# A minibinder against ubiquitin-conjugating enzyme E2 2

The target, ubiquitin-conjugating enzyme E2 2 from Pleosporales: MFASKRLGKELSKMHEKLPPGITLVQADDFQTWLMDIKVMDSNPIYEGETYRLKFSFSPQYPIEAPEVVFVRDETHPIPWHPHIYSNGIICLDLLDRSGWSPVHNVESVCVSLQSMLTSNTKKERPQGDDNFVRYNTQRPRDISFVFHDEKV

The starting binder, 90 residues long: SERAREEHEAYIDAMELLIGENEEARREAEGFSEEAYRRFGRQIRHLKRLLREAKRQGSLSRREAERLRRIMRRYIDYLKRFRRAYRAAQ

The site on the target comprises Lys9 in a helix, a loop from Pro59 to Glu64, and another loop region holding Arg97 and Trp100 to Val103. All structures here are predicted, and all changes in binding are computed from them rather than measured. Substitutions are always in the binder, and each trial is built on and compared with the best design so far.

## Binder helices 1 and 3

Does Leu18Met, in helix 1, damage the interface?

No, predicted binding holds about level, and the starting design stays. Met18 rests against target Ile63, but the starting design cannot be placed reliably on the target, so there is no earlier contact to compare.

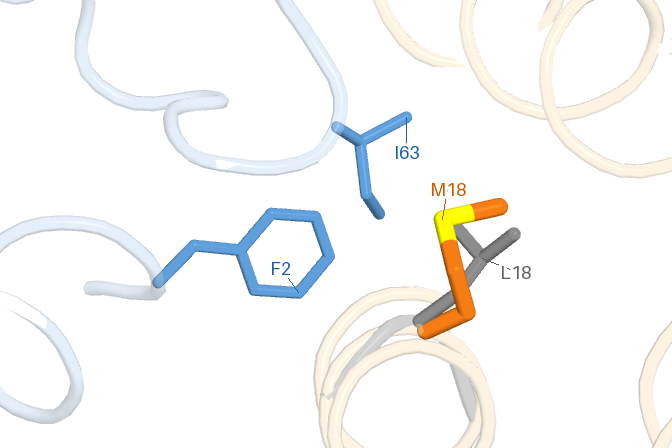
Leu18Met near target Phe2 and Ile63, with the old side chain gray, the new one orange and target residues blue. The close-ups each come from a single predicted structure, whose polar contacts are dashed; the description keeps to bonds found in a majority of the models.

How do Arg73Glu and Arg87Pro, in helix 3, change affinity?

Predicted affinity is roughly unchanged, and neither is kept. One reverses a charge and the other introduces a helix breaker, but the binder's placement remains too uncertain to interpret.

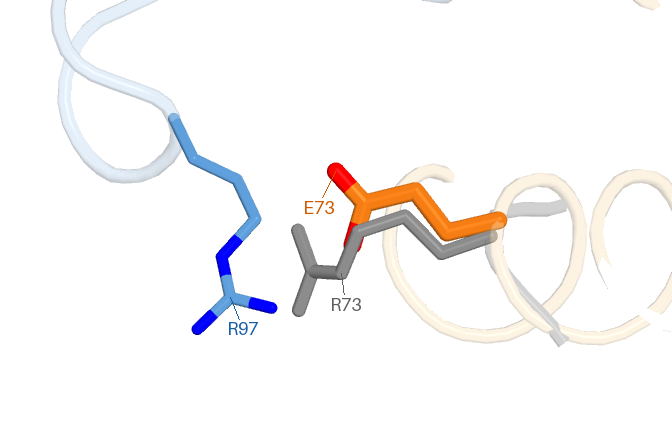
Arg73Glu near target Arg97.

Would Ile76Lys with Leu79Lys, in helix 3, make binding weaker or stronger?

Weaker, by prediction, so both are dropped. No dependable contacts explain this, though exchanging two hydrophobic side chains for charges may disturb packing.

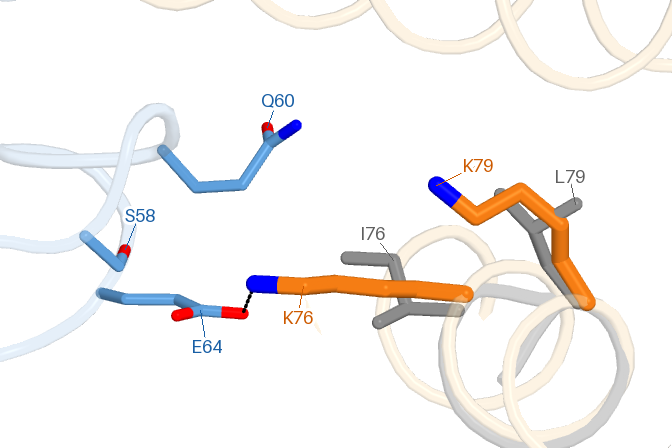
Ile76Lys and Leu79Lys with target Ser58, Gln60 and Glu64.

What do Tyr11Val and Ala14Lys, in helix 1, mean for binding?

Modelled binding is reduced, and the starting design stays. An aromatic ring is lost and a small side chain becomes long and charged, but neither complex is defined well enough to show which matters.

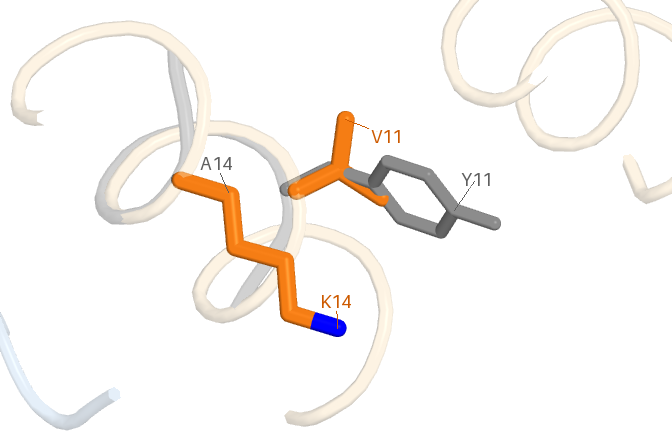
Tyr11Val and Ala14Lys, with no target residue near enough to draw.

Does the variant with Ala10Glu and Tyr11Lys bind more tightly?

No, binding is predicted to be weaker, and the pair is discarded. Both add charges to helix 1; with the binder's position still unresolved, contacts offer no explanation.

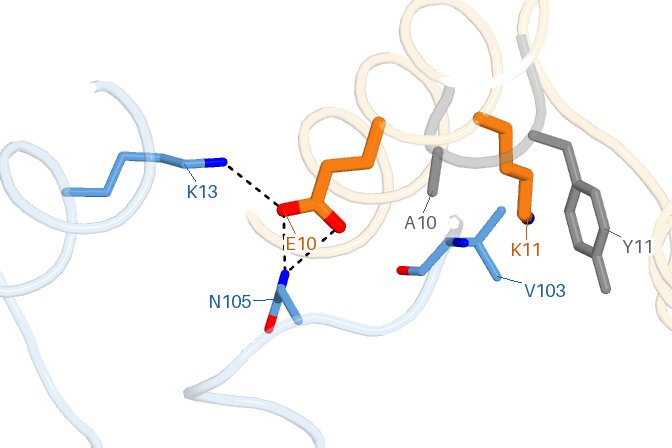
Ala10Glu and Tyr11Lys with target Lys13, Val103 and Asn105.

How would you characterise the impact of Asp13Glu and Glu21Trp, in helix 1, on the bound state?

The modelled complex is greatly stabilised, and this becomes the best design so far. The binder now has a defined position: Glu13 forms a salt bridge with target Lys9, and Trp21 lies against target Gln60 and Ile63. Glutamate's extra carbon may help it reach the lysine, while tryptophan can cover nonpolar loop surface. Their separate contributions are unknown.

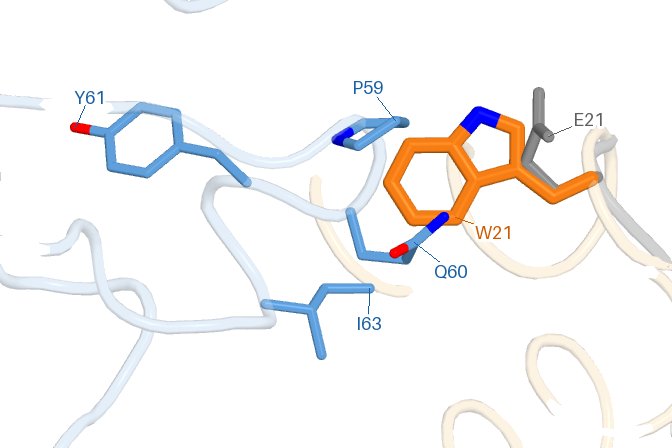
Glu21Trp with target Pro59, Gln60, Tyr61 and Ile63.

## In and around the loop-facing surface

Do Glu13Thr in helix 1 and Arg69Gln in helix 3 harm the interface?

Yes, predicted binding suffers badly, and neither is kept. Thr13 loses the salt bridge to target Lys9 and finds no lasting partner, while Gln69 touches target Ser101 as arginine does. Binder Trp21 gains contact with target Phe2, and binder Arg73 stops packing against target Arg97. The missing salt bridge is a plausible cause, though it is not tested alone.

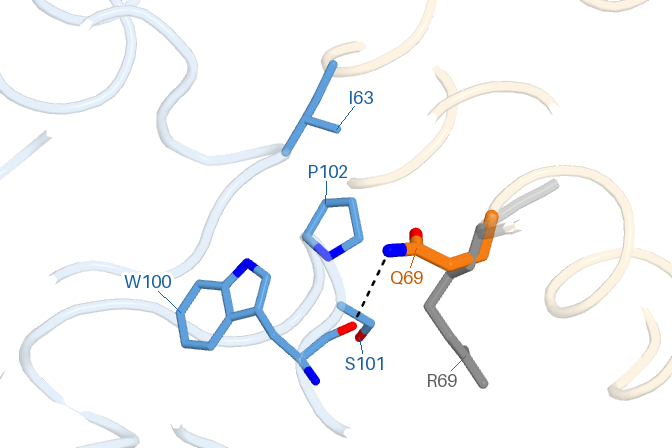
Arg69Gln with target Ile63, Trp100, Ser101 and Pro102.

What happens to affinity with Leu68Ile and Arg84Ala, in helix 3?

It is expected to stay about the same, so the best design so far stands. Neither position consistently touches the target before or after, which may explain the tolerance.

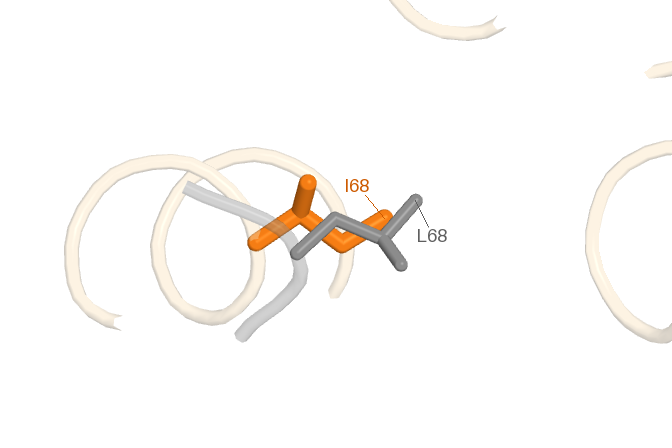
Leu68Ile, with no target residue near enough to draw.

Would Ala10Gly in helix 1 with Met72Gly in helix 3 weaken binding or strengthen it?

The prediction is much weaker binding, and both are dropped. Beforehand, Ala10 meets target Val103 and Met72 meets target Ile63; afterwards, the binder has no reliable placement. Glycine removes nonpolar contact and tends to loosen helices, and either effect could contribute.

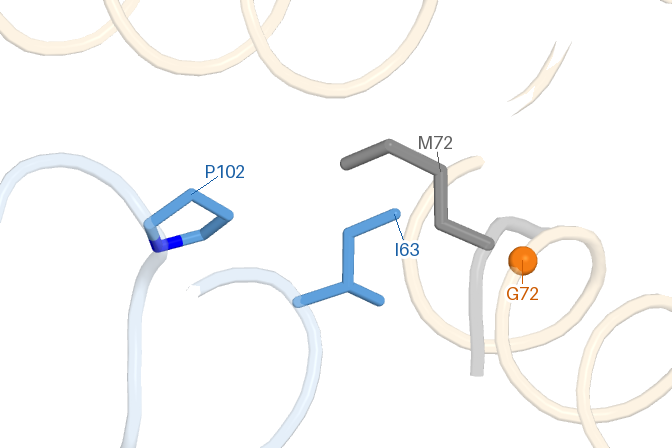
Met72Gly with target Ile63 and Pro102.

What is the consequence of Ala14Tyr in helix 1 with Arg73Lys in helix 3?

Computed binding is sharply reduced, and the pair is discarded. Ala14 fits against target Ile63 and Pro102, while Arg73 lies against the similarly charged target Arg97. The variant no longer settles convincingly on the target. Tyrosine may be too large for alanine's space, and lysine retains the positive charge.

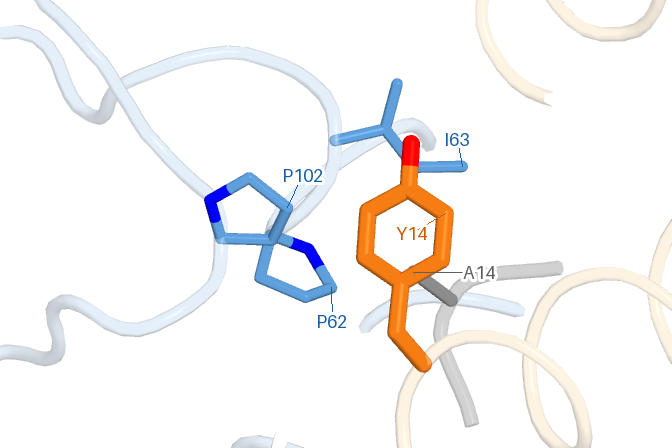
Ala14Tyr with target Pro62, Ile63 and Pro102.

Do Leu18Met in helix 1 and Lys80Thr in helix 3 tighten binding?

No, predicted binding is far weaker, and neither is kept. Position 18 still contacts target Ile63. Lys80, however, packs against target Gln60 and forms a salt bridge with target Glu64, whereas Thr80 only grazes that glutamine. Binder Trp21 and Glu24 gain contacts with target Phe2. The lost lysine seems the likelier cause, although Leu18Met is tested alone only in the starting design.

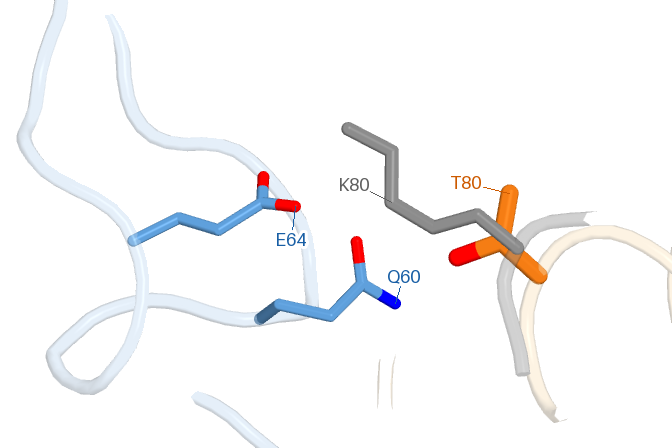
Lys80Thr with target Gln60 and Glu64.

How do Arg69Ile and Arg73Phe, in helix 3, affect the bound state?

It is predicted to be stabilised, and both are carried forward. Ile69 keeps the contact with target Ser101. Phe73 still lies against target Arg97, but no longer brings a positive charge beside it. Relief of that repulsion is a reasonable explanation, though Ile69 may also contribute.

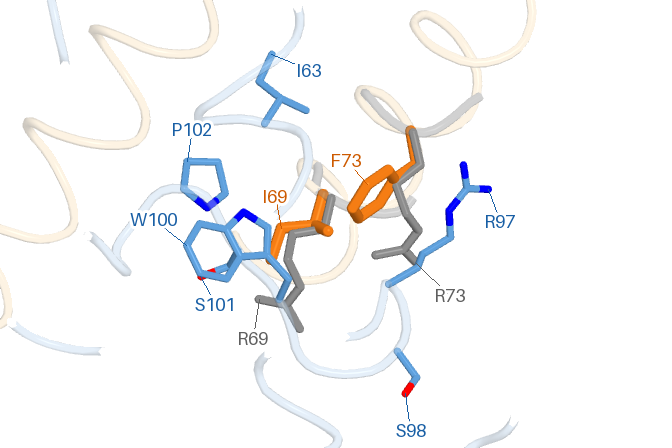
Arg69Ile and Arg73Phe with target residues including Ile63, Arg97 and Ser101.

## The rim and centre of the interface

Is Glu24Leu, in helix 1, detrimental to the interface?

Yes, modelled binding suffers, so Glu24 stays. Neither side chain holds a persistent contact with the target, leaving the loss unexplained by contacts.

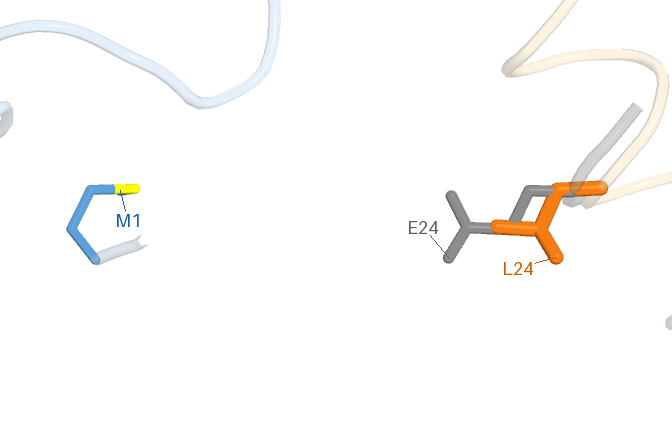
Glu24Leu near target Met1.

How do Glu13Tyr and Trp21Ser, in helix 1, alter affinity?

They lower predicted affinity greatly and are dropped. Tyr13 gives up the salt bridge to target Lys9, instead hydrogen bonding to the backbone of target Phe2, Ala3 and Arg6 and packing against target Phe2, Arg6 and Pro62. Where Trp21 covers target Gln60 and Ile63, Ser21 merely brushes the glutamine.

The binder also shifts. Its Ala10 and Tyr11 leave target Val103, its Leu17 moves from target Pro62 to Gln60, and its Ala10 and Ile69 meet target Pro102. The new contacts apparently cannot replace those lost.

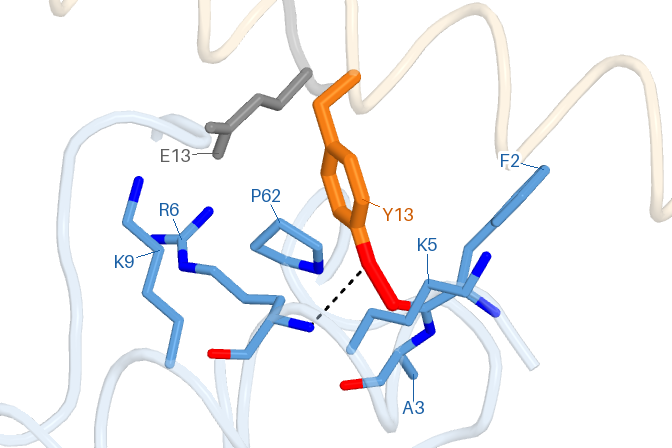
Glu13Tyr with target residues including Phe2, Arg6, Lys9 and Pro62.

Would the Ile76Val variant bind more weakly or more strongly?

More strongly, by prediction, making it the best design so far. In helix 3, Ile76 contacts target Gln60 and Ile63; Val76 keeps both and adds target Glu64. Valine is still hydrophobic but one carbon smaller, which may let the helix sit more snugly against this loop.

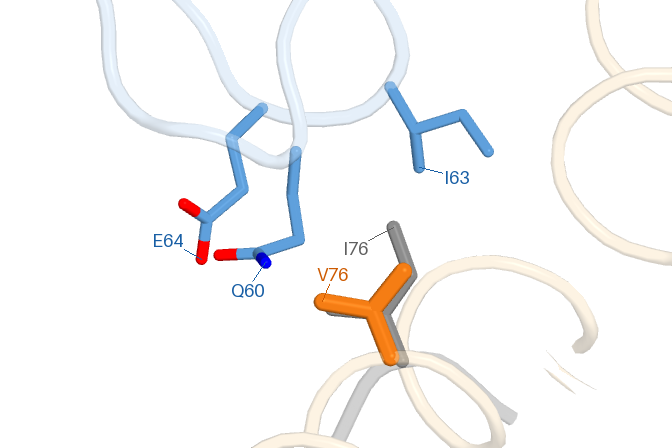
Ile76Val with target Gln60, Ile63 and Glu64.

What do Phe73Trp and Tyr86Leu, in helix 3, do to binding?

Computed binding is reduced, and neither is kept. Phe73 now touches target Ile63 and Arg97, whereas Trp73 touches target Glu64 and Arg97. Binder Ile69 moves from target Ser101 to Pro102, binder Met72 loses target Pro102, and binder Val76 loses target Glu64. Position 86 has no stable target contact either way, suggesting that the larger ring at 73 disrupts nearby packing.

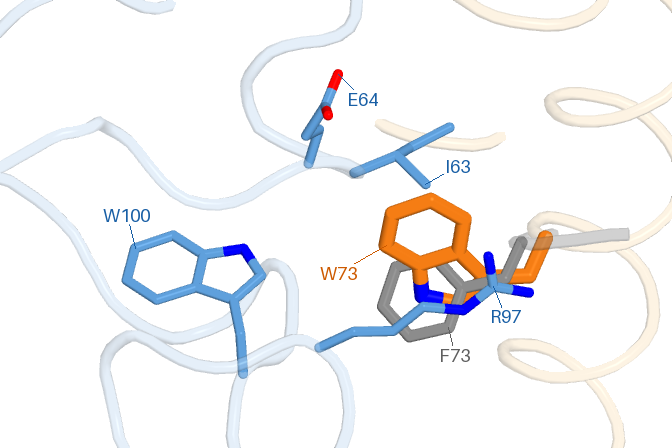
Phe73Trp with target Ile63, Glu64, Arg97 and Trp100.

Is binding tighter with Met72Leu and Phe73Gln, in helix 3?

No, predicted binding is essentially unchanged, and the best design so far stands. Leu72 keeps target Ile63 but loses Pro102. Gln73 loses target Ile63, yet stays against target Arg97 and hydrogen bonds to its backbone. Binder Trp21 gains target Phe2, and binder Ile69 gains target Pro102, so gains may balance losses.

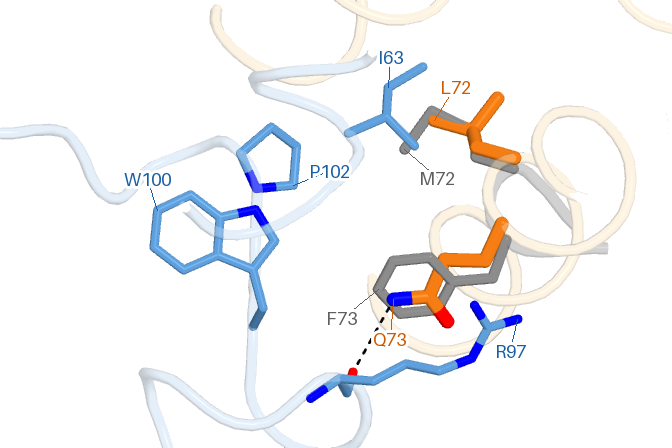
Met72Leu and Phe73Gln with target Ile63, Arg97, Trp100 and Pro102.

## The whole interface

The best design overall carries Asp13Glu, Glu21Trp, Arg69Ile, Arg73Phe and Ile76Val. Its interface is confidently modelled, and its predicted binding is far better than that of the starting design.

Its sequence: SERAREEHEAYIEAMELLIGWNEEARREAEGFSEEAYRRFGRQIRHLKRLLREAKRQGSLSRREAERLIRIMFRYVDYLKRFRRAYRAAQ

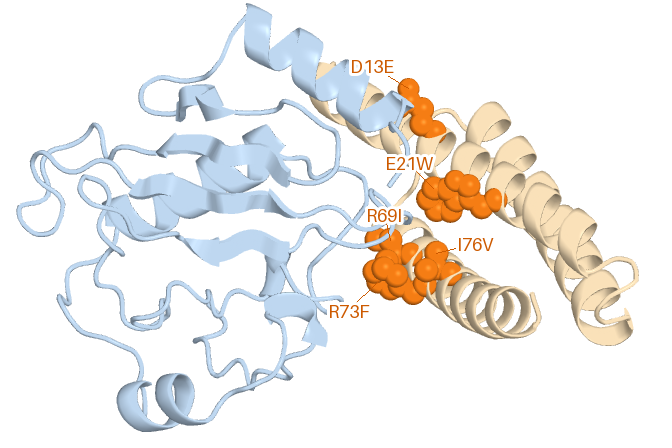
The final complex, with the target pale blue, the binder pale orange and side chains that differ from the start as orange spheres.

The predictions favor a largely nonpolar face over target Pro62, Ile63, Pro102 and Val103. The binder supplies small alanines at 10 and 14, larger side chains at Tyr11, Leu17, Leu18 and Met72, and a broad ring at Trp21. At binder position 76, valine is preferred to isoleucine. Around this face, binder Glu13, Asp77 and Lys80 form salt bridges with target Lys9, Arg97 and Glu64, respectively. Uncharged Ile69 and Phe73 suit target Ser101 and Arg97, and glutamine at 73 serves about as well when paired with Leu72.

The predictions disfavor binder variants with glycine at 10 and 72, bulk at 14, serine at 21, leucine at 24, tryptophan at 73, lysines at 76 and 79, or no salt bridge from 13 or 80. Most of these lessons come from paired substitutions, so each position's share remains an inference.